# Side-chain substitutions in a minibinder against a phosphotransferase IIB component

The target was the lichenan-specific phosphotransferase enzyme IIB component from Bacillota.

Target sequence: MKNIMLMCNAGMSTSVLVRKMERVVEERNLELTIWAISETDFEKNWRKADAILLGPQVNYMKDKVIETVGDNVSVAVIDIVDYGRMNGEKVLDLAISLL

Starting binder sequence: SEEEIDRAADPPEAVEARRMIREKIEETKRELAEAEGEGGRDGRREARRLRHRLRLLRLELAFMEWAKRLLRREAEEAAAQ

Folding the sequences together gives this model.
Amino acid sequence: MKNIMLMCNAGMSTSVLVRKMERVVEERNLELTIWAISETDFEKNWRKADAILLGPQVNYMKDKVIETVGDNVSVAVIDIVDYGRMNGEKVLDLAISLL
Amino acid sequence: SEEEIDRAADPPEAVEARRMIREKIEETKRELAEAEGEGGRDGRREARRLRHRLRLLRLELAFMEWAKRLLRREAEEAAAQ
Repeated sequence: MKNIMLMCNAGMSTSVLVRKMERVVEERNLELTIWAISETDFEKNWRKADAILLGPQVNYMKDKVIETVGDNVSVAVIDIVDYGRMNGEKVLDLAISLL
Repeated sequence: SEEEIDRAADPPEAVEARRMIREKIEETKRELAEAEGEGGRDGRREARRLRHRLRLLRLELAFMEWAKRLLRREAEEAAAQ
């Protein structure tokens, strides 16, 4: 079971995106767990993730996140268009490409 | 059409996300007022925590509003093609 973690400032908007992504996981019968955190929860939770997706609003944290997780976890920033549209399928495809 | 541009720029899920953030901001403001009214060491600590949370919520909302403007620009360009 692979764990995909989404992060943004407060974690509110990513909760909607997670629900959209979970629908695609069910439709495709994938073995994935998806969850969202705020930036303040990153340090205590990142070790649970197999891949981390950053909301575009925390793009400035990308280098710090990569430095912290090293080779243990792949990190990518969600495209602003896909995030703004809450496009769960495209964001899930990005997450899968990291696994 | 204006309706097609609005739908492309602002799907229901994005509207829902912004609504949820706005509701949480109002809830957090009420909690902050209670913490400030309580006072003392515990009240001041809670107030600082809630102010930081409000800052993060406001940043998240601002980015969602900016994303909507970006998506609207793209939809208008596509409609003009």

All structures and binding outcomes described here were computed, and no affinity measurements support them.

## Helix 3 and its neighbours

The first design changed binder alanine 75 to leucine, at a helix 3 position without lasting target contact. It ranked lower than the starting design, which remained the current lead. No reliable binding pose emerged, and the contacts offered no explanation.

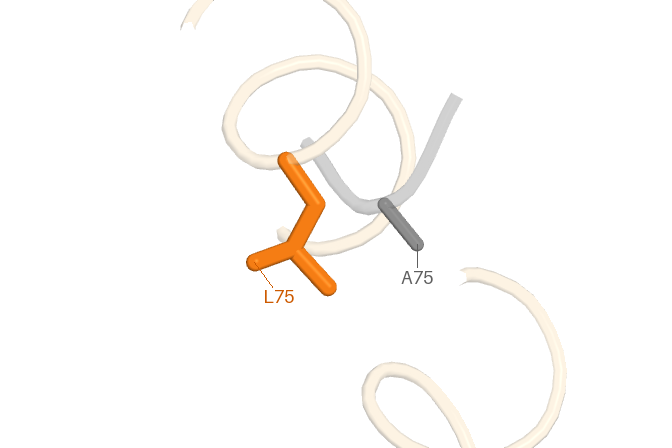
Binder alanine 75 to leucine, with the old side chain gray and the new one orange; target residues, blue in these close-ups, are too distant to appear here. These views use one predicted model apiece and draw its polar contacts as dashes; some don't hold up in repeat predictions, and the text doesn't count them.

The next design changed binder glutamate 16 to aspartate, leucine 57 to glycine and glutamate 60 to leucine. Glu16, in helix 2, had formed a salt bridge with target Arg19, and Leu57 had rested against target Ala10. Glu60 had hydrogen-bonded to the target backbone from Ala10 through Ser13, and also to the Ser13 side chain. Predicted affinity fell, and the binder could not be placed with confidence. Leucine cannot make those hydrogen bonds, a plausible cause, although the substitutions were not separated.

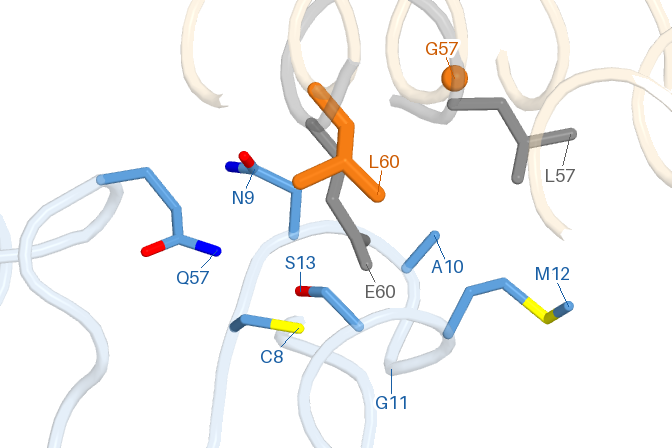
Binder glutamate 60 to leucine and leucine 57 to glycine, superimposed on the earlier pose beside target Cys8 through Ser13 and Gln57.

Three helix 3 substitutions followed: leucine 59 to phenylalanine, phenylalanine 63 to glutamate and leucine 71 to phenylalanine. Leu59 had grazed target Asn9, Phe63 had lain against target Pro56 and Gln57, and Leu71 had met target Val81, Gly84 and Arg85. The design was predicted to bind more weakly and had no dependable pose. Burying a charge at 63, or crowding by either new ring, could have been responsible.

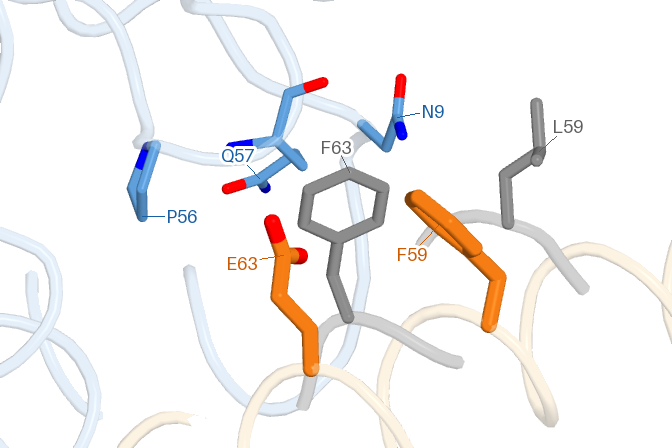
Binder phenylalanine 63 to glutamate and leucine 59 to phenylalanine, with target Asn9, Pro56 and Gln57.

Another design changed binder alanine 8 to valine, alanine 17 to isoleucine and phenylalanine 63 to isoleucine. Ala8, in helix 1, had brushed target Arg85; Ala17, in helix 2, had touched target Ser13 and Val16; and Phe63 had covered target Pro56 and Gln57. Predicted binding was essentially unchanged, and the lead was kept. Ile17 added target Met86 and Ile63 added target Ile80 and Tyr83, but the Glu16 salt bridge to target Arg19 disappeared. Gains and losses may have cancelled, and an aromatic ring at 63 appeared dispensable.

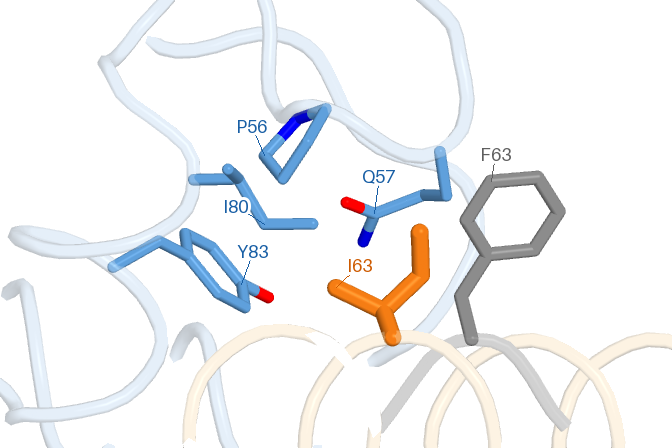
Binder phenylalanine 63 to isoleucine, with target Pro56, Gln57, Ile80 and Tyr83.

## Contacts around target Met12 and Ser13

Binder proline 11 to tyrosine was combined with alanine 17 to phenylalanine and methionine 20 to phenylalanine. Pro11, in the loop before helix 2, had leaned on target Arg85, while Ala17 had contacted target Ser13 and Val16, and Met20 target Met12 and Val16. This design ranked lower, with its placement uncertain. Three aromatic rings may have been too bulky for this face.

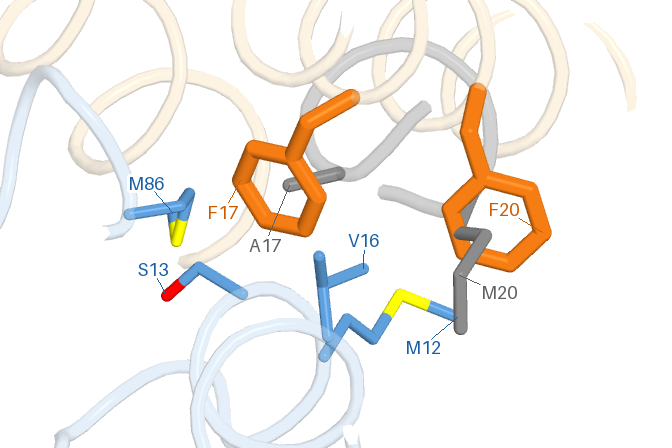
Binder alanine 17 and methionine 20, each changed to phenylalanine, with target Met12, Ser13, Val16 and Met86.

The next design changed binder alanine 8 to valine, methionine 64 to glutamine and leucine 70 to methionine. Ala8 had lain at the edge of target Arg85, Met64 had reached target Ser13, Tyr83 and Met86, and Leu70 had touched target Ile80. Predicted affinity held about level, so none was retained. The Val8 backbone hydrogen-bonded to target Arg85, Gln64 kept only target Ser13, and Met70 still met target Ile80. Either the wider contacts of Met64 mattered little or the other changes compensated.

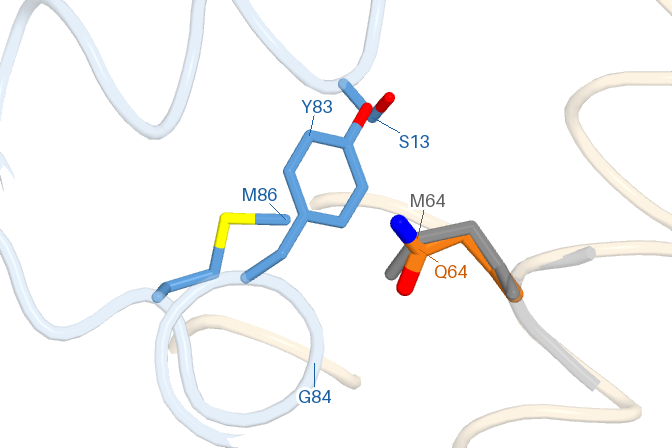
Binder methionine 64 to glutamine, with target Ser13, Tyr83, Gly84 and Met86.

Binder glutamate 60 to glutamine was then tested alone, at the residue that hydrogen-bonded to target Ala10 through Ser13. Predicted binding was weaker, and no trustworthy pose was found. Glutamine has nearly the same shape but is neutral and replaces an accepting oxygen with a donor group. The result suggested that the target's backbone NH groups, where a loop enters a helix, favor a carboxylate.

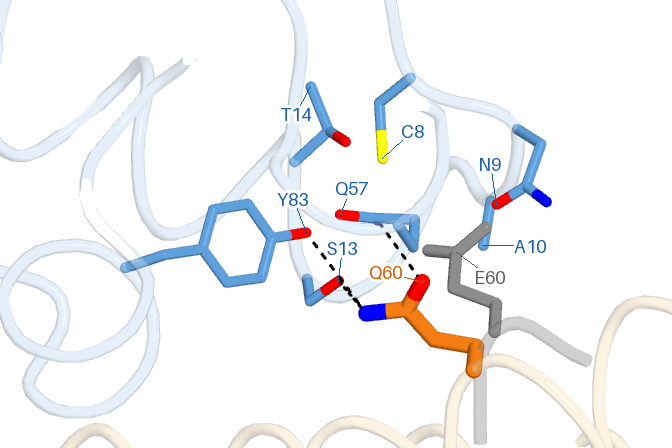
Binder glutamate 60 to glutamine, with target Cys8, Asn9, Ala10, Ser13, Thr14, Gln57 and Tyr83.

## The surface from target Ile80 to Arg85 and adjoining contacts

In helix 3, binder alanine 67 to leucine altered a residue that had only skimmed target Ile80 and Gly84. Predicted affinity rose sharply, and this design became the current lead. Leu67 fitted against target Ile80, Tyr83 and Gly84, probably filling a nonpolar space that alanine had left open. Binder Glu60 also gained a hydrogen bond to the backbone of target Asn9, while binder Met64, Leu70 and Leu71 each gave up some contact.

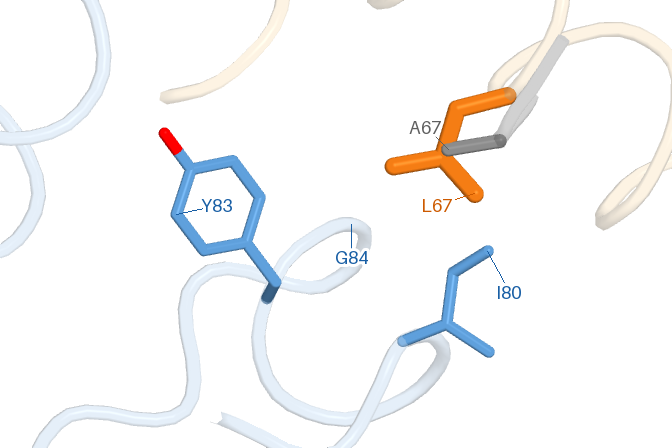
Binder alanine 67 to leucine, with target Ile80, Tyr83 and Gly84.

On this background, binder alanine 8 to glycine, leucine 56 to valine and phenylalanine 63 to tyrosine were introduced. In the lead, the Ala8 backbone had bonded to target Arg85, Leu56 had met target Asn9, Ala10 and Glu39, and Phe63 had spanned target Pro56, Gln57, Ile80 and Tyr83. The design ranked far lower. Gly8 kept its bond, but Val56 scarcely reached target Asn9, Tyr63 retained only target Gln57, and Glu60 lost its newest hydrogen bond. Shortening residue 56 and adding a hydroxyl at 63 may both have loosened the fit.

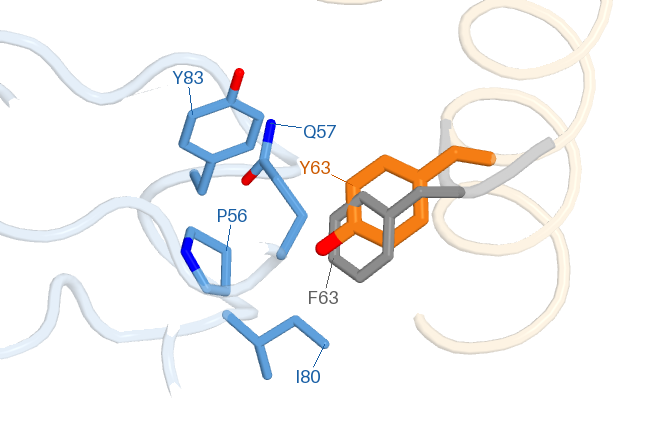
Binder phenylalanine 63 to tyrosine, with target Pro56, Gln57, Ile80 and Tyr83.

The following design changed binder leucine 56 to methionine, leucine 59 to methionine and leucine 67 to valine. Leu56 had covered target Asn9, Ala10 and Glu39, Leu59 had grazed target Asn9, and Leu67 had engaged target Ile80, Tyr83 and Gly84. Predicted binding was much weaker. Neither methionine held a stable contact, and Val67 reached only target Ile80. Valine was probably too short, although the loss at 56 could also have contributed.

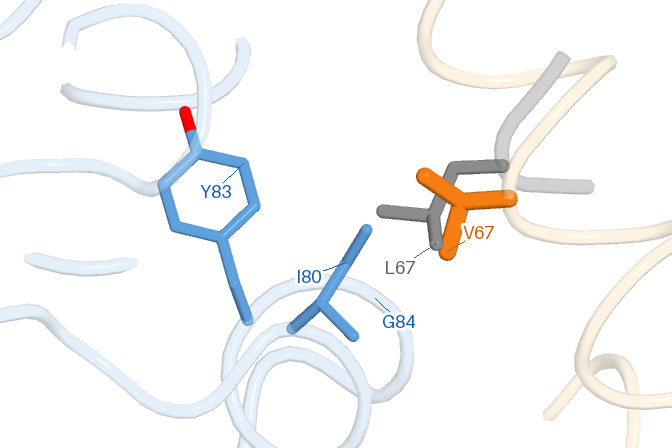
Binder leucine 67 to valine, with target Ile80, Tyr83 and Gly84.

Binder alanine 17 to methionine and isoleucine 21 to proline were next combined with leucine 67 to alanine. Ala17 had faced target Ser13 and Val16, Ile21 target Met12, and Leu67 target Ile80, Tyr83 and Gly84. Predicted affinity fell steeply, leaving no credible pose. The reversion removed a favorable side chain, but the starting design had docked with Ala67, so the other substitutions probably added harm. Proline in particular tends to disrupt a helix.

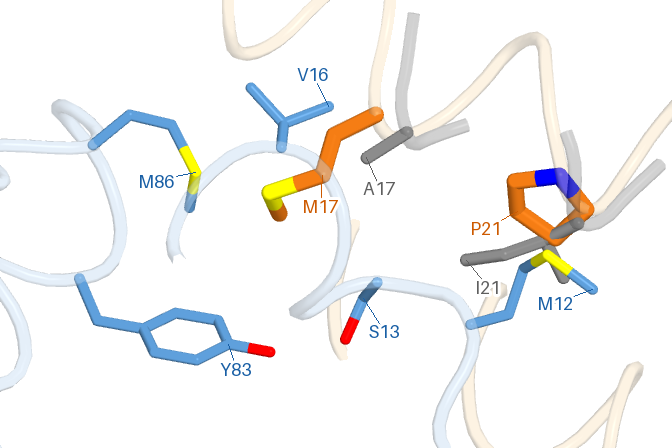
Binder alanine 17 to methionine and isoleucine 21 to proline, with target Met12, Ser13, Val16, Tyr83 and Met86.

## The rim of the interface

One design changed binder alanine 8 to glutamate, valine 15 to arginine and glutamate 74 to leucine. Ala8 had bonded through its backbone to target Arg85, Val15 had made no persistent contact, and Glu74 had brushed target Val81. It was predicted to bind more tightly and became the current lead, carrying all three forward. Glu8 formed a salt bridge with target Arg85, whereas Arg15 stayed clear and Leu74 remained marginal. The charge pair was the likeliest explanation, though it was not isolated.

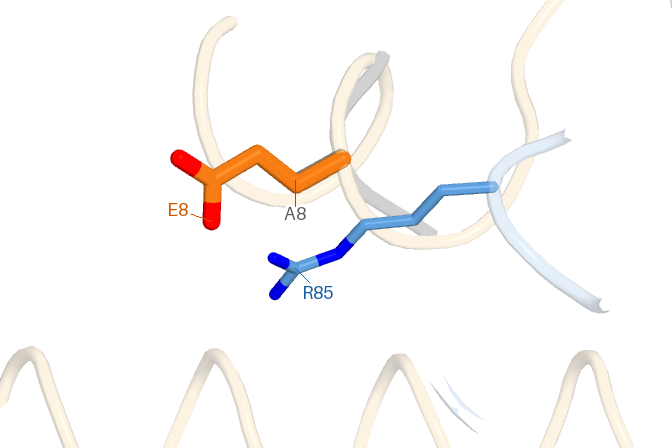
Binder alanine 8 to glutamate, with target Arg85.

Binder lysine 24 to valine shortened a helix 2 residue that had lain against target Met12. The ranking hardly moved, and lysine was kept. Val24 only just reached target Met12, and binder Met20 lost target Val16, suggesting that these contacts contributed little.

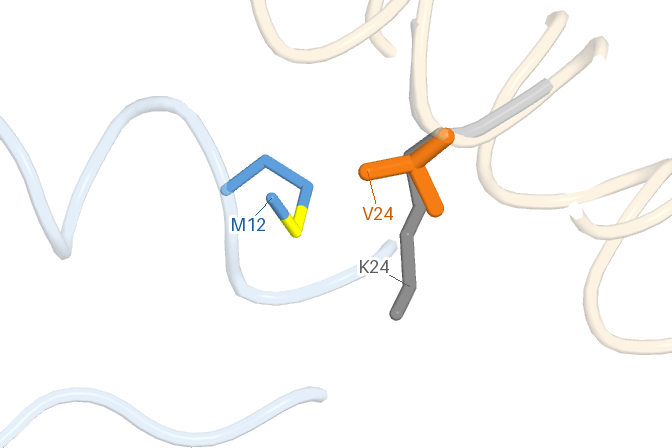
Binder lysine 24 to valine, with target Met12.

Binder leucine 71 to tryptophan enlarged a residue that had sat on target Val81 and Gly84. The design was predicted to bind far more weakly. Trp71 added target Ile80, but binder Leu67 lost target Tyr83 and Gly84. The large ring probably propped helix 3 away from the surface, trading valuable packing for a lesser contact.

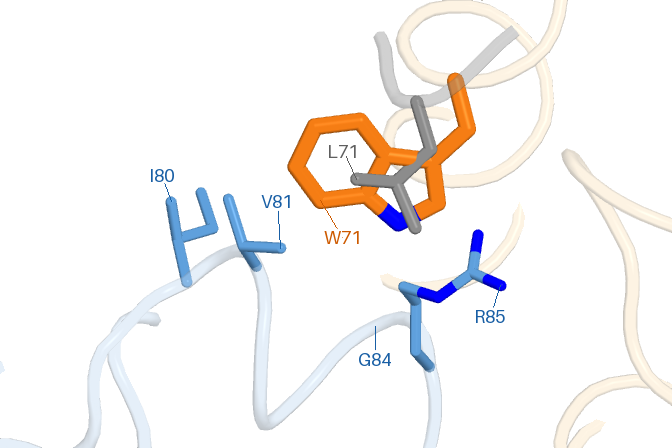
Binder leucine 71 to tryptophan, with target Ile80, Val81, Gly84 and Arg85.

Binder methionine 20 to leucine altered a side chain that had touched target Met12 and Val16. Predicted affinity was about the same, and the lead stood. Leu20 made only glancing contact with both, so close packing here seemed unnecessary.

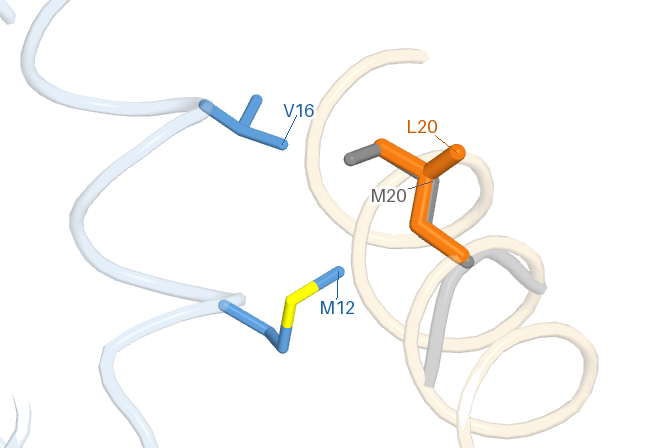
Binder methionine 20 to leucine, with target Met12 and Val16.

Methionine 20 to leucine was then combined with binder lysine 68 to proline and leucine 70 to phenylalanine. Met20 had met target Met12 and Val16, Lys68 had lacked a regular partner, and Leu70 had by now only grazed target Ile80. Predicted binding was stronger, and this design became the current lead. Phe70 settled against target Ile80, Leu20 again made slight contact, and Pro68 had no steady partner. Binder Pro11 gained target Met86, while Met64 and Leu67 lost target Tyr83. Since Leu20 alone had been neutral, the added nonpolar coverage from Phe70 was a plausible cause, although proline might also have helped by reshaping helix 3.

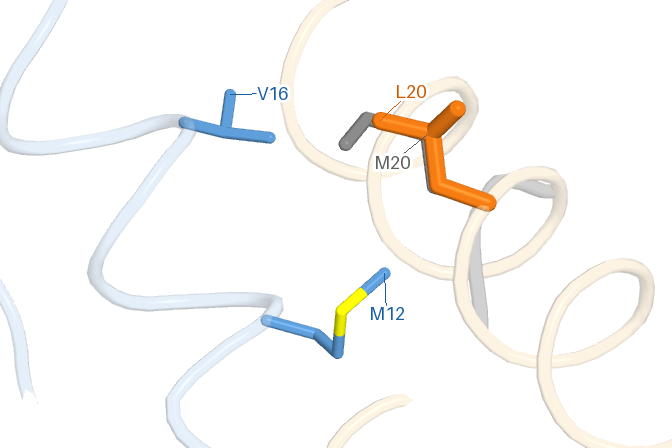
Binder methionine 20 to leucine, with target Met12 and Val16 drawn.

## The target loop around Asn9 and Ala10

A further design changed binder isoleucine 21 to valine, leucine 56 to glutamate and glutamate 60 to aspartate. Ile21 had touched target Met12, Leu56 had covered target Asn9, Ala10 and Glu39, and Glu60 had hydrogen-bonded along the target backbone from Asn9 through Ser13. It ranked lower and was not kept. Val21 preserved its contact, and Glu56 and binder His52 gained hydrogen bonds to target Thr40, but Asp60 bonded only to target Asn9 and Ala10. Aspartate probably had the charge without the reach, though placing Glu56 near target Glu39 may also have been costly.

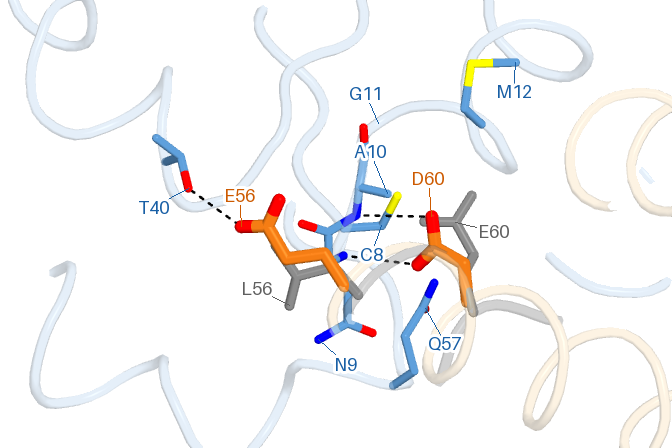
Binder glutamate 60 to aspartate and leucine 56 to glutamate, with target Cys8 through Met12, Thr40 and Gln57.

## What the predictions favor

The best design overall was the one that introduced Phe70. It also carried Glu8, Arg15, Leu20, Leu67, Pro68 and Leu74, ranked far higher than the starting design and had a confidently predicted interface.

Final binder sequence: SEEEIDREADPPEAREARRLIREKIEETKRELAEAEGEGGRDGRREARRLRHRLRLLRLELAFMEWLPRFLRRLAEEAAAQ

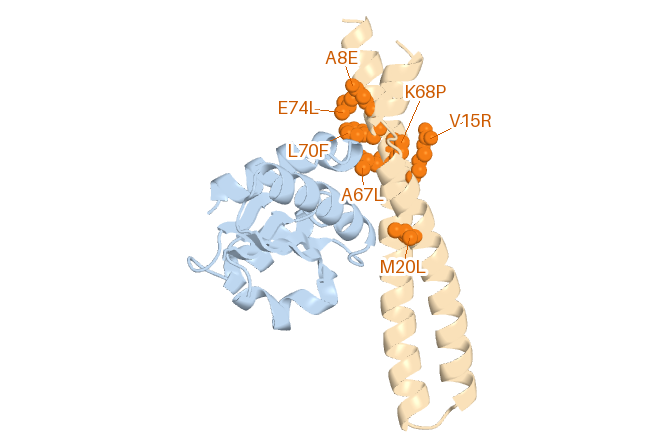
The final complex, with the target pale blue, the binder pale orange and the side chains that differ from the start as orange spheres.

The predictions favored two main features on binder helix 3. One was glutamate at 60, with the charge and length to bond along target Asn9 through Ser13. The other was leucine at 67, against target Ile80 and Gly84. Around them, the preferred designs had leucine at 56 and 71, a nonpolar residue at 63 over target Pro56 and Gln57, and phenylalanine at 70 beside target Ile80. At the rim, binder Glu8, Glu13 and Glu16 paired with target Arg85, Lys20 and Arg19, respectively, while binder positions 20 and 24 tolerated modest changes.

The clearest substitutions to avoid were glutamine at binder position 60 and tryptophan at 71. Less certainly, because they came in combinations, the predictions also disfavored leucine or aspartate at 60, smaller residues at 67, glutamate or tyrosine at 63, replacement of Leu56, and aromatic bulk or proline on the contact face of helix 2.